# Substitutions in a nanobody loop facing a bacterial peptidase domain

The target is a bacterial protein containing a peptidase S24/S26A/S26B/S26C domain: MNNTGCSAGTTEPFALRVIGDSMSPEFENGNIIIIDPAVPATHEAYVVIDYGGEILFGQYRVDEGRQWLHYLNPEHESIELLSQFEVKGVVIQRSTGRRKDLKHYNYSANQH

The starting binder is a 126-residue nanobody: EVQLVESGGGLVQPGGSLRLSCAASGRTFSIKTMAWYRQAPGKGRELVAGIDSDGSTNYADSVKGRFTISRDNAKNTLYLQMNSLRPEDTAVYYCAALGAYLSPNIVLVTGLMDYWGQGTLVTVSS

In silico complex, binder last:
């Protein structure tokens, strides 16, 4: 395990805080998202990616072979992914810090 | 590949100070973001402070005004100056590094980092 404190084939889920409104209304400012690196990114999954040396959060979309990082707020322009990117993980939970506002994301239905 | 080695932990009285160091080696030119995390016994790992390669810093609310993160790019070394230490600062402190910048629509809470050190124990006890 020379690269990190975690092995390259085993990574634990991690948390980020959402800032601003680019992923509104699904993800509001201040929401906590839990990202699981072990879940594969599929069409419409909410992802955290490394694109060109910047960590980005958005919705992964595939449209006729073209790949996009889509922002749910239409005031924010989506990014076409035209070069190499790395998926750091897929959002599996969103919370506001209150249990009743917790949402779990399951993407297995989209793999068919 | 990047390796991170922490040092400077120890036992200190409340109100005291410690300076943690983290020596980075390997492909250090690829590091964009570095951070200190800590994990108290029985607790989850939490961000303490982060610093980008342009010198921008961020701190957990619990340490603002007491802790200062800094980085010496010539020595490939990350520092955490910890002043006015409290018993609740007792934890294993981890150095971490990431080969990317964060976009404005997210900030770190836990994890994400590409590289982690093994940790250094800080005990604050009277």
């Amino acid at each position: 395990m020379n690269n990190t404190g975690c092995s390259a084939g085993t990574t634990e889920p991690f948390a980020l805080r959402v800032i601003g409104d680019s992923m509104s209304p699904e993800f509001e400012n201040g929401n906590i998202i839990i990202i699981d690196p072990a879940v594969p990114a599929t069409h419409e999954a909410y992802v955290v990616i490394d694109y060109g040396g910047e960590i980005l959060f958005g919705q992964y979309r595939v449209d006729e072979g073209r790949q996009w990082l889509h922002y749910l707020n239409p005031e924010h322009e989506s990014i076409e992914l035209l070069s190499q990117f790395e998926v750091k993980g897929v959002v599996i939970q969103r919370s506001t810090g209150r249990r009743k506002d917790l949402k779990h994301y399951n993407y297995s239905a989209n793999q068919h | 590949e990047v390796q991170l080695v922490e040092s400077g932990g120890g036992l200190v009285q409340p109100g005291g100070s410690l300076r943690l160091s983290c020596a980075a080696s390997g492909r250090t030119f690829s590091i964009k973001t570095m951070a200190w995390y800590r994990q108290a016994p029985g607790k989850g790992r939490e961000l303490v402070a982060g610093i980008d390669s342009d010198g921008s810093t961020n701190y957990a609310d619990s340490v603002k005004g007491r802790f200062t993160i800094s980085r010496d790019n010539a020595k490939n070394t990350l520092y955490l100056q910890m002043n006015s230490l409290r018993p609740e600062d007792t934890a294993v402190y981890y150095c971490a590094a990431l080969g990317a910048y964060l976009s404005p629509n997210i900030v770190l809470v836990t994890g994400l980092m590409d590289y982690w050190g093994q940790g250094t124990l800080v005990t604050v006890s009277s």

The site lies mostly on the target's strands, which offer backbone hydrogen bonds, hydrophobic side chains (Phe14, Leu16, Ile55, Phe57) and the positively charged Lys88. The nanobody meets them with its CDR3 loop. Numbering is sequential along each chain, not by an antibody scheme; below, residues from 100 upward are the binder's and lower numbers are the target's.

Every structure and binding outcome here comes from computation, not experiment. Each candidate is built from and compared with the template, the best design so far.

## N105D/L112Y

Predicted binding, given N105D/L112Y, drops. Asp105 keeps the asparagine's hydrogen bonds to the target's Ile19 and Ser22, but neither bonds to nor rests against Phe57. Tyr112 gives up leucine's contact with Ile55 while gaining Thr11 and a hydrogen bond to Lys88. Either substitution could be responsible.

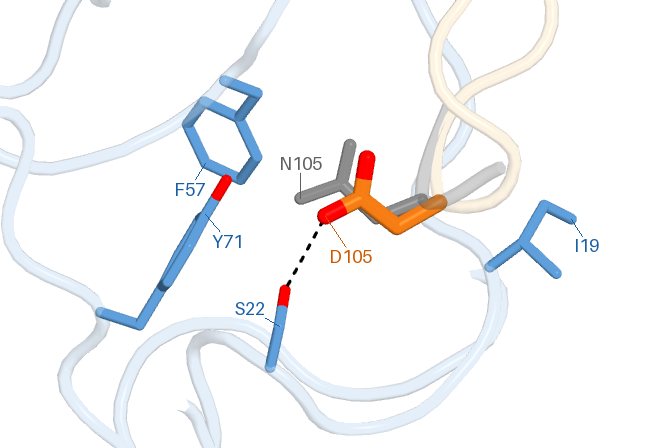
N105D near target Ile19, Ser22 and Phe57, with the old side chain gray, the new one orange and target residues blue. Throughout, dashed lines are the polar contacts of just the one model drawn; some don't hold up in repeat predictions, and the text doesn't count them.

## D114L

If I had to sum up the prediction for D114L in a word, it'd be worse. Asp114 forms a salt bridge with the target's Lys88, whereas uncharged leucine finds no steady partner. Leu112 also loses Lys88, and Ala100 loses Gly53, suggesting that the bridge helps seat the loop.

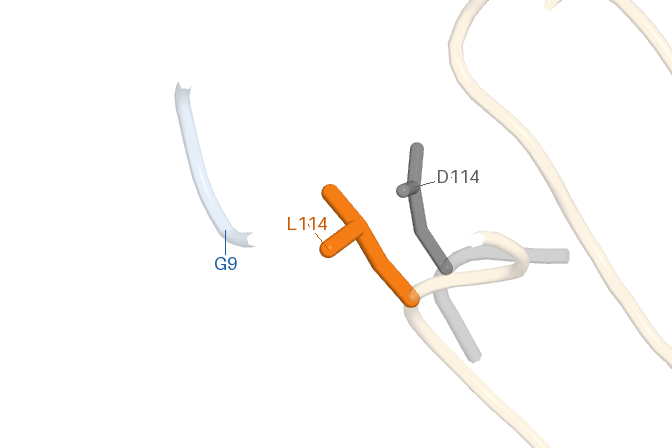
D114L near target Gly9, with the old binder laid onto the new pose.

## D114K

D114K probably leaves the binder holding on far less tightly, by the model's estimate. No reliable bound arrangement emerges. A positive charge replaces Lys88's negative partner, so attraction plausibly becomes repulsion.

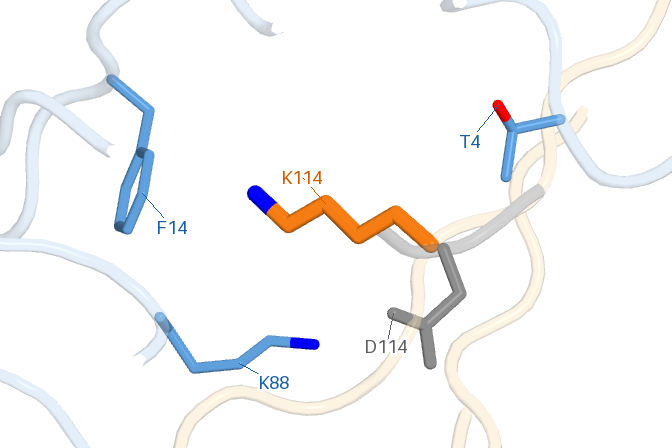
D114K overlaid on the template's pose, near target Thr4, Phe14 and Lys88.

## I106Y/V109W

The I106Y/V109W change badly hurts predicted binding, and the binder's placement becomes uncertain. In the template, Ile106 nestles against the target's Leu16, Ile55 and Phe57, while Val109 lies along Ala15, Leu16 and Arg17. Aromatic rings may be too bulky for one or both places.

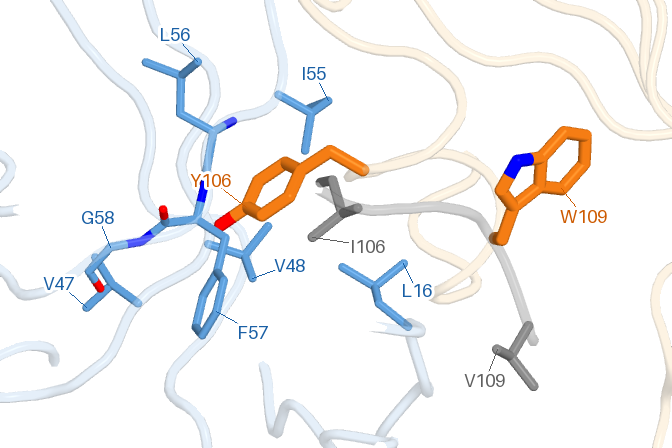
I106Y/V109W overlaid on the template's pose, near target Leu16, Ile55 and Phe57.

## S103E

With S103E, modelled binding falls steeply. Ser103 sits against the target's Glu54 and Leu56 and hydrogen-bonds to the backbone of Ile55. The candidate cannot be placed with confidence, but glutamate could both crowd this strand and repel Glu54.

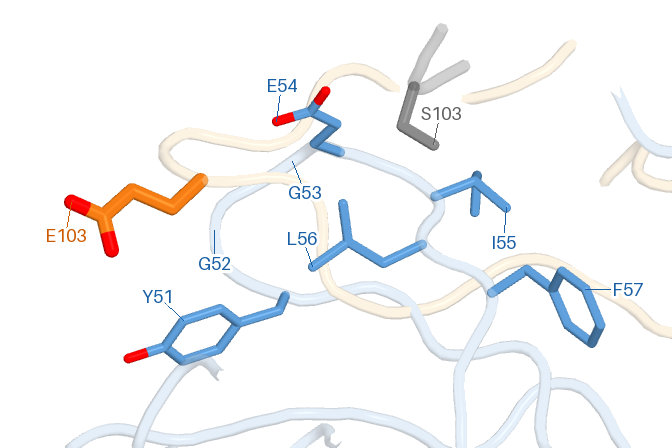
S103E overlaid on the template's pose, near target Glu54, Ile55 and Leu56.

## V109A

My summary of the prediction for V109A is much worse, with no dependable complex to inspect. Alanine could still make valine's backbone hydrogen bond to the target's Ala15, so the likelier loss is side-chain packing along Ala15, Leu16 and Arg17.

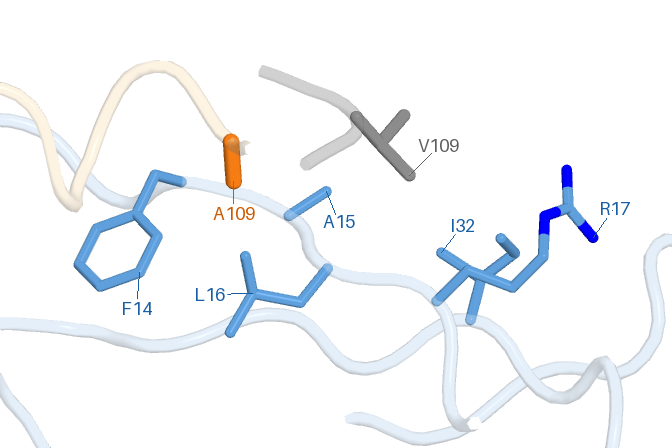
V109A overlaid on the template's pose, near target Ala15, Leu16 and Arg17.

## L112I/D114N

L112I/D114N is expected to leave the binder much more loosely attached. Leu112 reaches the target's Phe14, Ile55 and Lys88; isoleucine, branching closer to the backbone, only grazes Ile55. Neutral Asn114 loses the salt bridge and makes no lasting contact. Both losses may contribute.

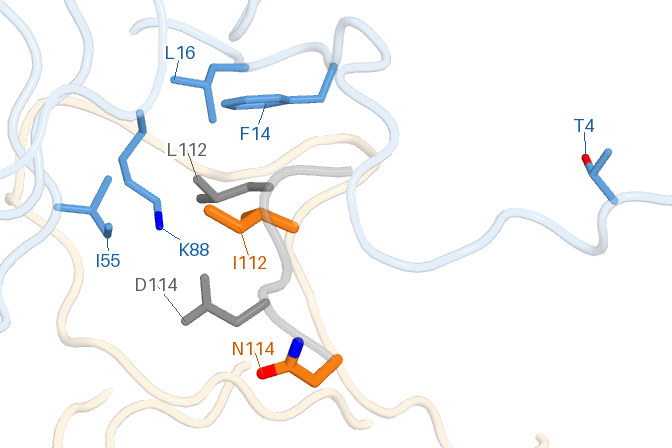
L112I/D114N near target Phe14, Ile55 and Lys88.

## L102W

The L102W change is a heavy blow to computed binding. Leu102 leans on the target's Ile55, and with tryptophan there the model finds no convincing fit. The large ring may crowd the strand or reshape the loop, though the original contact alone doesn't explain so big a loss.

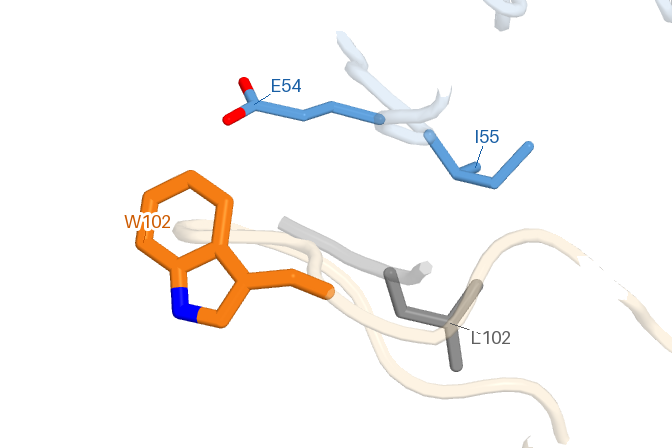
L102W near target Glu54 and Ile55.

## T110L/L112W

Given T110L/L112W, predicted binding declines. Leu110 keeps the backbone pairing with the target's Ala15 but, lacking threonine's hydroxyl, loses the side-chain hydrogen bond to it. Trp112 retains leucine's partners, while Ala100 slips away from Gly53. The missing hydroxyl and the extra bulk are both possible causes.

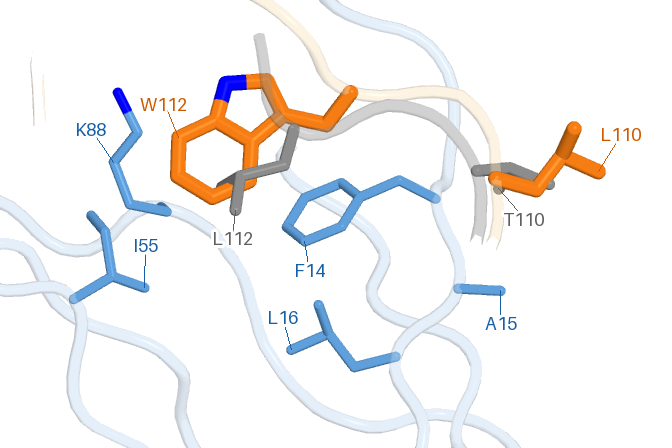
T110L/L112W near target Phe14, Ala15, Ile55 and Lys88.

## L102F/L112S

The short verdict on L102F/L112S is far worse, as modelled. The candidate's contacts cannot be trusted. A ring at 102 may pose the same difficulty as tryptophan, and small, polar Ser112 would poorly replace leucine against the target's Phe14 and Ile55.

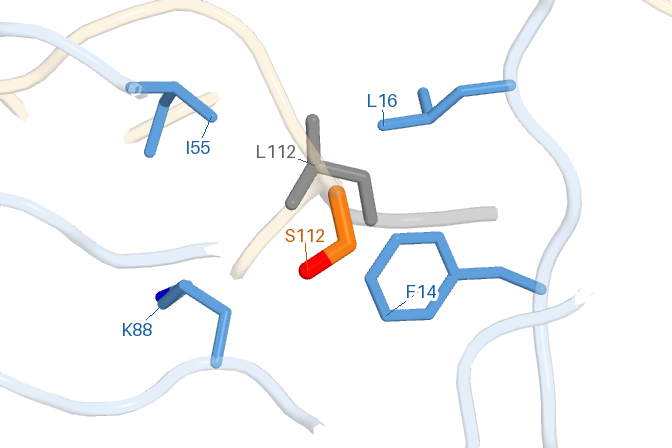
L112S overlaid on the template's pose, near target Phe14, Ile55 and Lys88.

## S103I/T110M

S103I/T110M likely leaves a far weaker grip, according to the prediction, which settles on no clear binding mode. Both original hydroxyls bond to target backbone, Ser103 at Ile55 and Thr110 at Ala15. The larger, hydrophobic replacements cannot do the same, which may account for the loss.

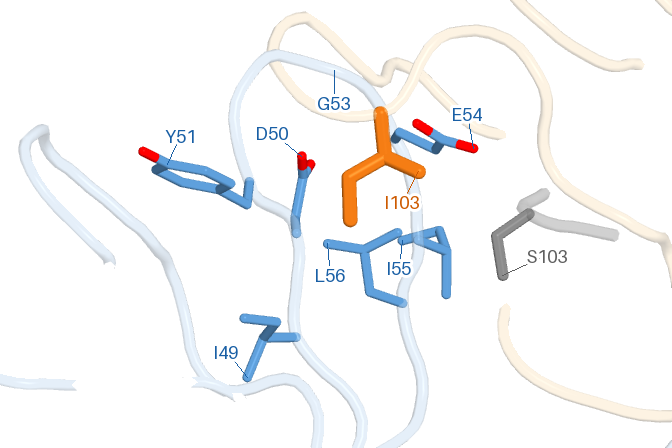
S103I overlaid on the template's pose, near target Glu54, Ile55 and Leu56.

## T110S

The T110S change helps predicted binding. Serine sheds a methyl group but keeps the hydroxyl, and its backbone and side chain bond to the target's Ala15 just as threonine's do. These unchanged contacts don't explain the gain. The candidate becomes the template.

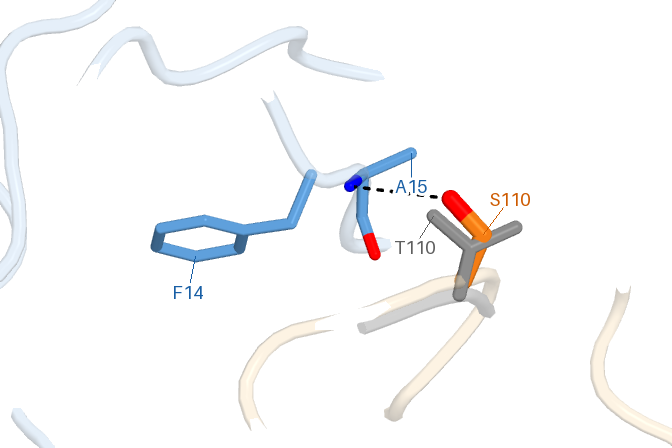
T110S near target Phe14 and Ala15.

## S103L/D114N

Computed binding, given S103L/D114N, plunges relative to the new template, and the pose is unreliable. The pair removes both the hydroxyl that bonds to the target's Ile55 and the charge that pairs with Lys88. That fits earlier losses at these positions without separating their effects.

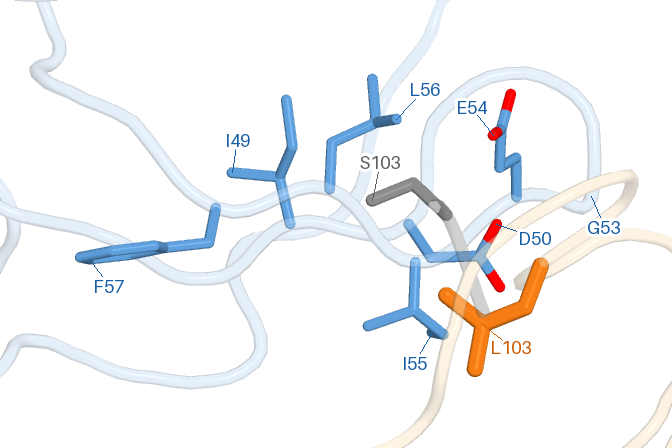
S103L overlaid on the template's pose, near target Glu54, Ile55 and Leu56.

## Y101I

In a word, the prediction for Y101I is better. Ile101 preserves tyrosine's backbone hydrogen bonds to the target's Gly53 and Ile55 and adds packing against Glu54. Val107 also gains packing against Arg17. Isoleucine favors extended backbones, which may suit this strand-like pairing. Y101I joins T110S in the template.

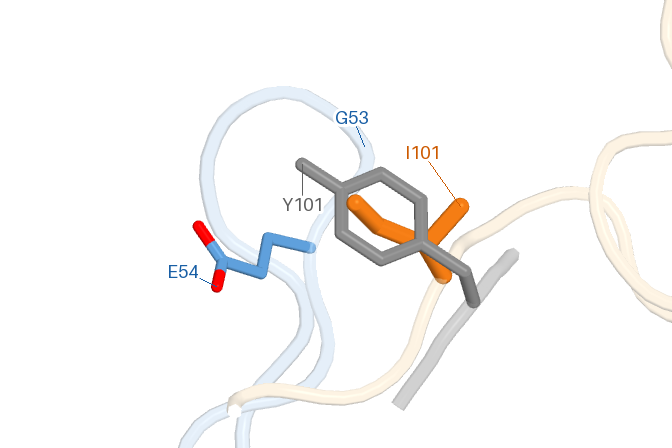
Y101I near target Gly53 and Glu54.

## N105R/I106G

N105R/I106G is predicted to leave the nanobody binding much less tightly, with no well-defined position on the target. Glycine removes the side chain that meets Leu16, Ile55 and Phe57 and makes the loop more flexible. Arginine may also be too long for asparagine's place beside Ser22.

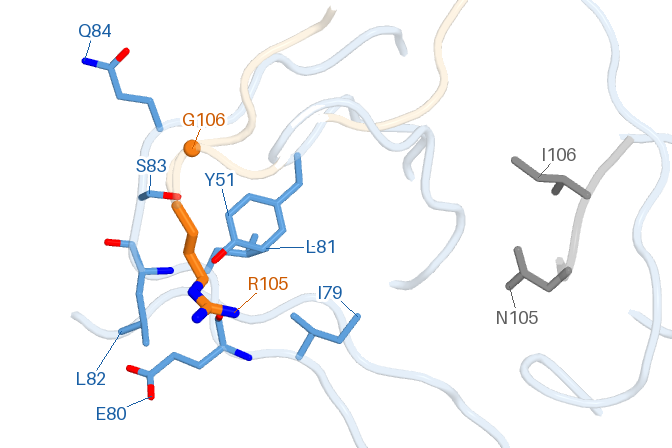
N105R/I106G overlaid on the template's pose, with target Tyr51 and Ile79 through Gln84.

## N105D/V107Q

The N105D/V107Q change improves modelled binding. Asp105 keeps the hydrogen bonds to the target's Ile19 and Ser22 but loses the one to Phe57. Gln107 retains the backbone bond to Arg17 and the contact with Ile19, though not valine's packing against Arg17. Ser103 also loses touch with Leu56.

These losses don't explain an improvement. N105D also appears in a candidate that fares worse, and neither substitution is tested alone, so the credit belongs to the pair. Both are carried forward.

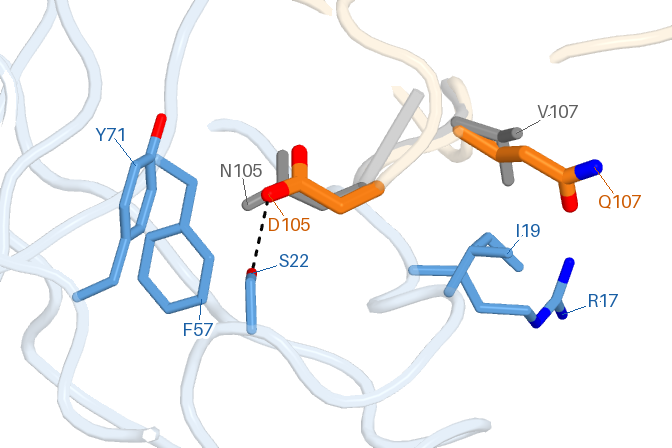
N105D/V107Q near target Arg17, Ile19 and Ser22.

## The resulting design

The best design carries Y101I/N105D/V107Q/T110S: EVQLVESGGGLVQPGGSLRLSCAASGRTFSIKTMAWYRQAPGKGRELVAGIDSDGSTNYADSVKGRFTISRDNAKNTLYLQMNSLRPEDTAVYYCAALGAILSPDIQLVSGLMDYWGQGTLVTVSS

It is predicted to bind far better than the starting nanobody, and its interface is modelled with confidence.

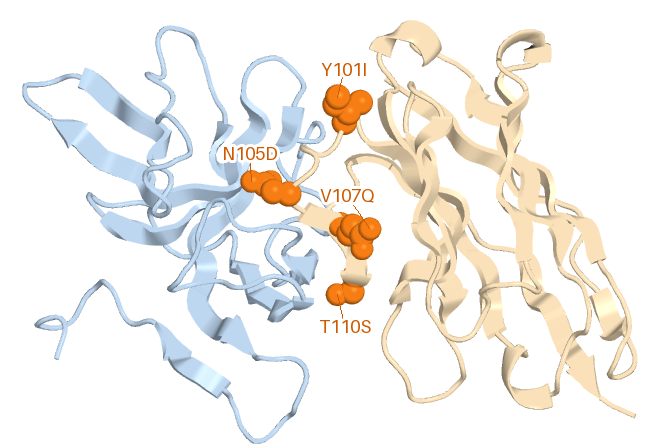
The final complex, with the target pale blue, the binder pale orange and side chains that differ from the start as orange spheres.

## What this target wants

The predictions favor a loop that pairs its backbone with two stretches of the target: binder positions 101 and 103 along Gly53 to Ile55, and 105, 107, 109 and 110 along Ala15 to Ile19.

Around that framework, they favor moderately sized aliphatic side chains: Ile101 beside Glu54, Ile106 against Leu16, Ile55 and Phe57, Val109 along Ala15 to Arg17, and Leu112 against Phe14 and Lys88. Small serines suit 103 and 110, although Ser110 keeps only its backbone bond in the final model. Position 114 wants a negative charge facing Lys88. Asparagine or aspartate at 105 can bond to Ser22, with aspartate favored alongside Gln107.

The clearest things to avoid are leucine or lysine at 114, glutamate at 103, tryptophan at 102 and alanine at 109. Paired substitutions also caution, less directly, against aromatic rings at 106, 109 or 112, glycine at 106, and large hydrophobic side chains at 103 or 110.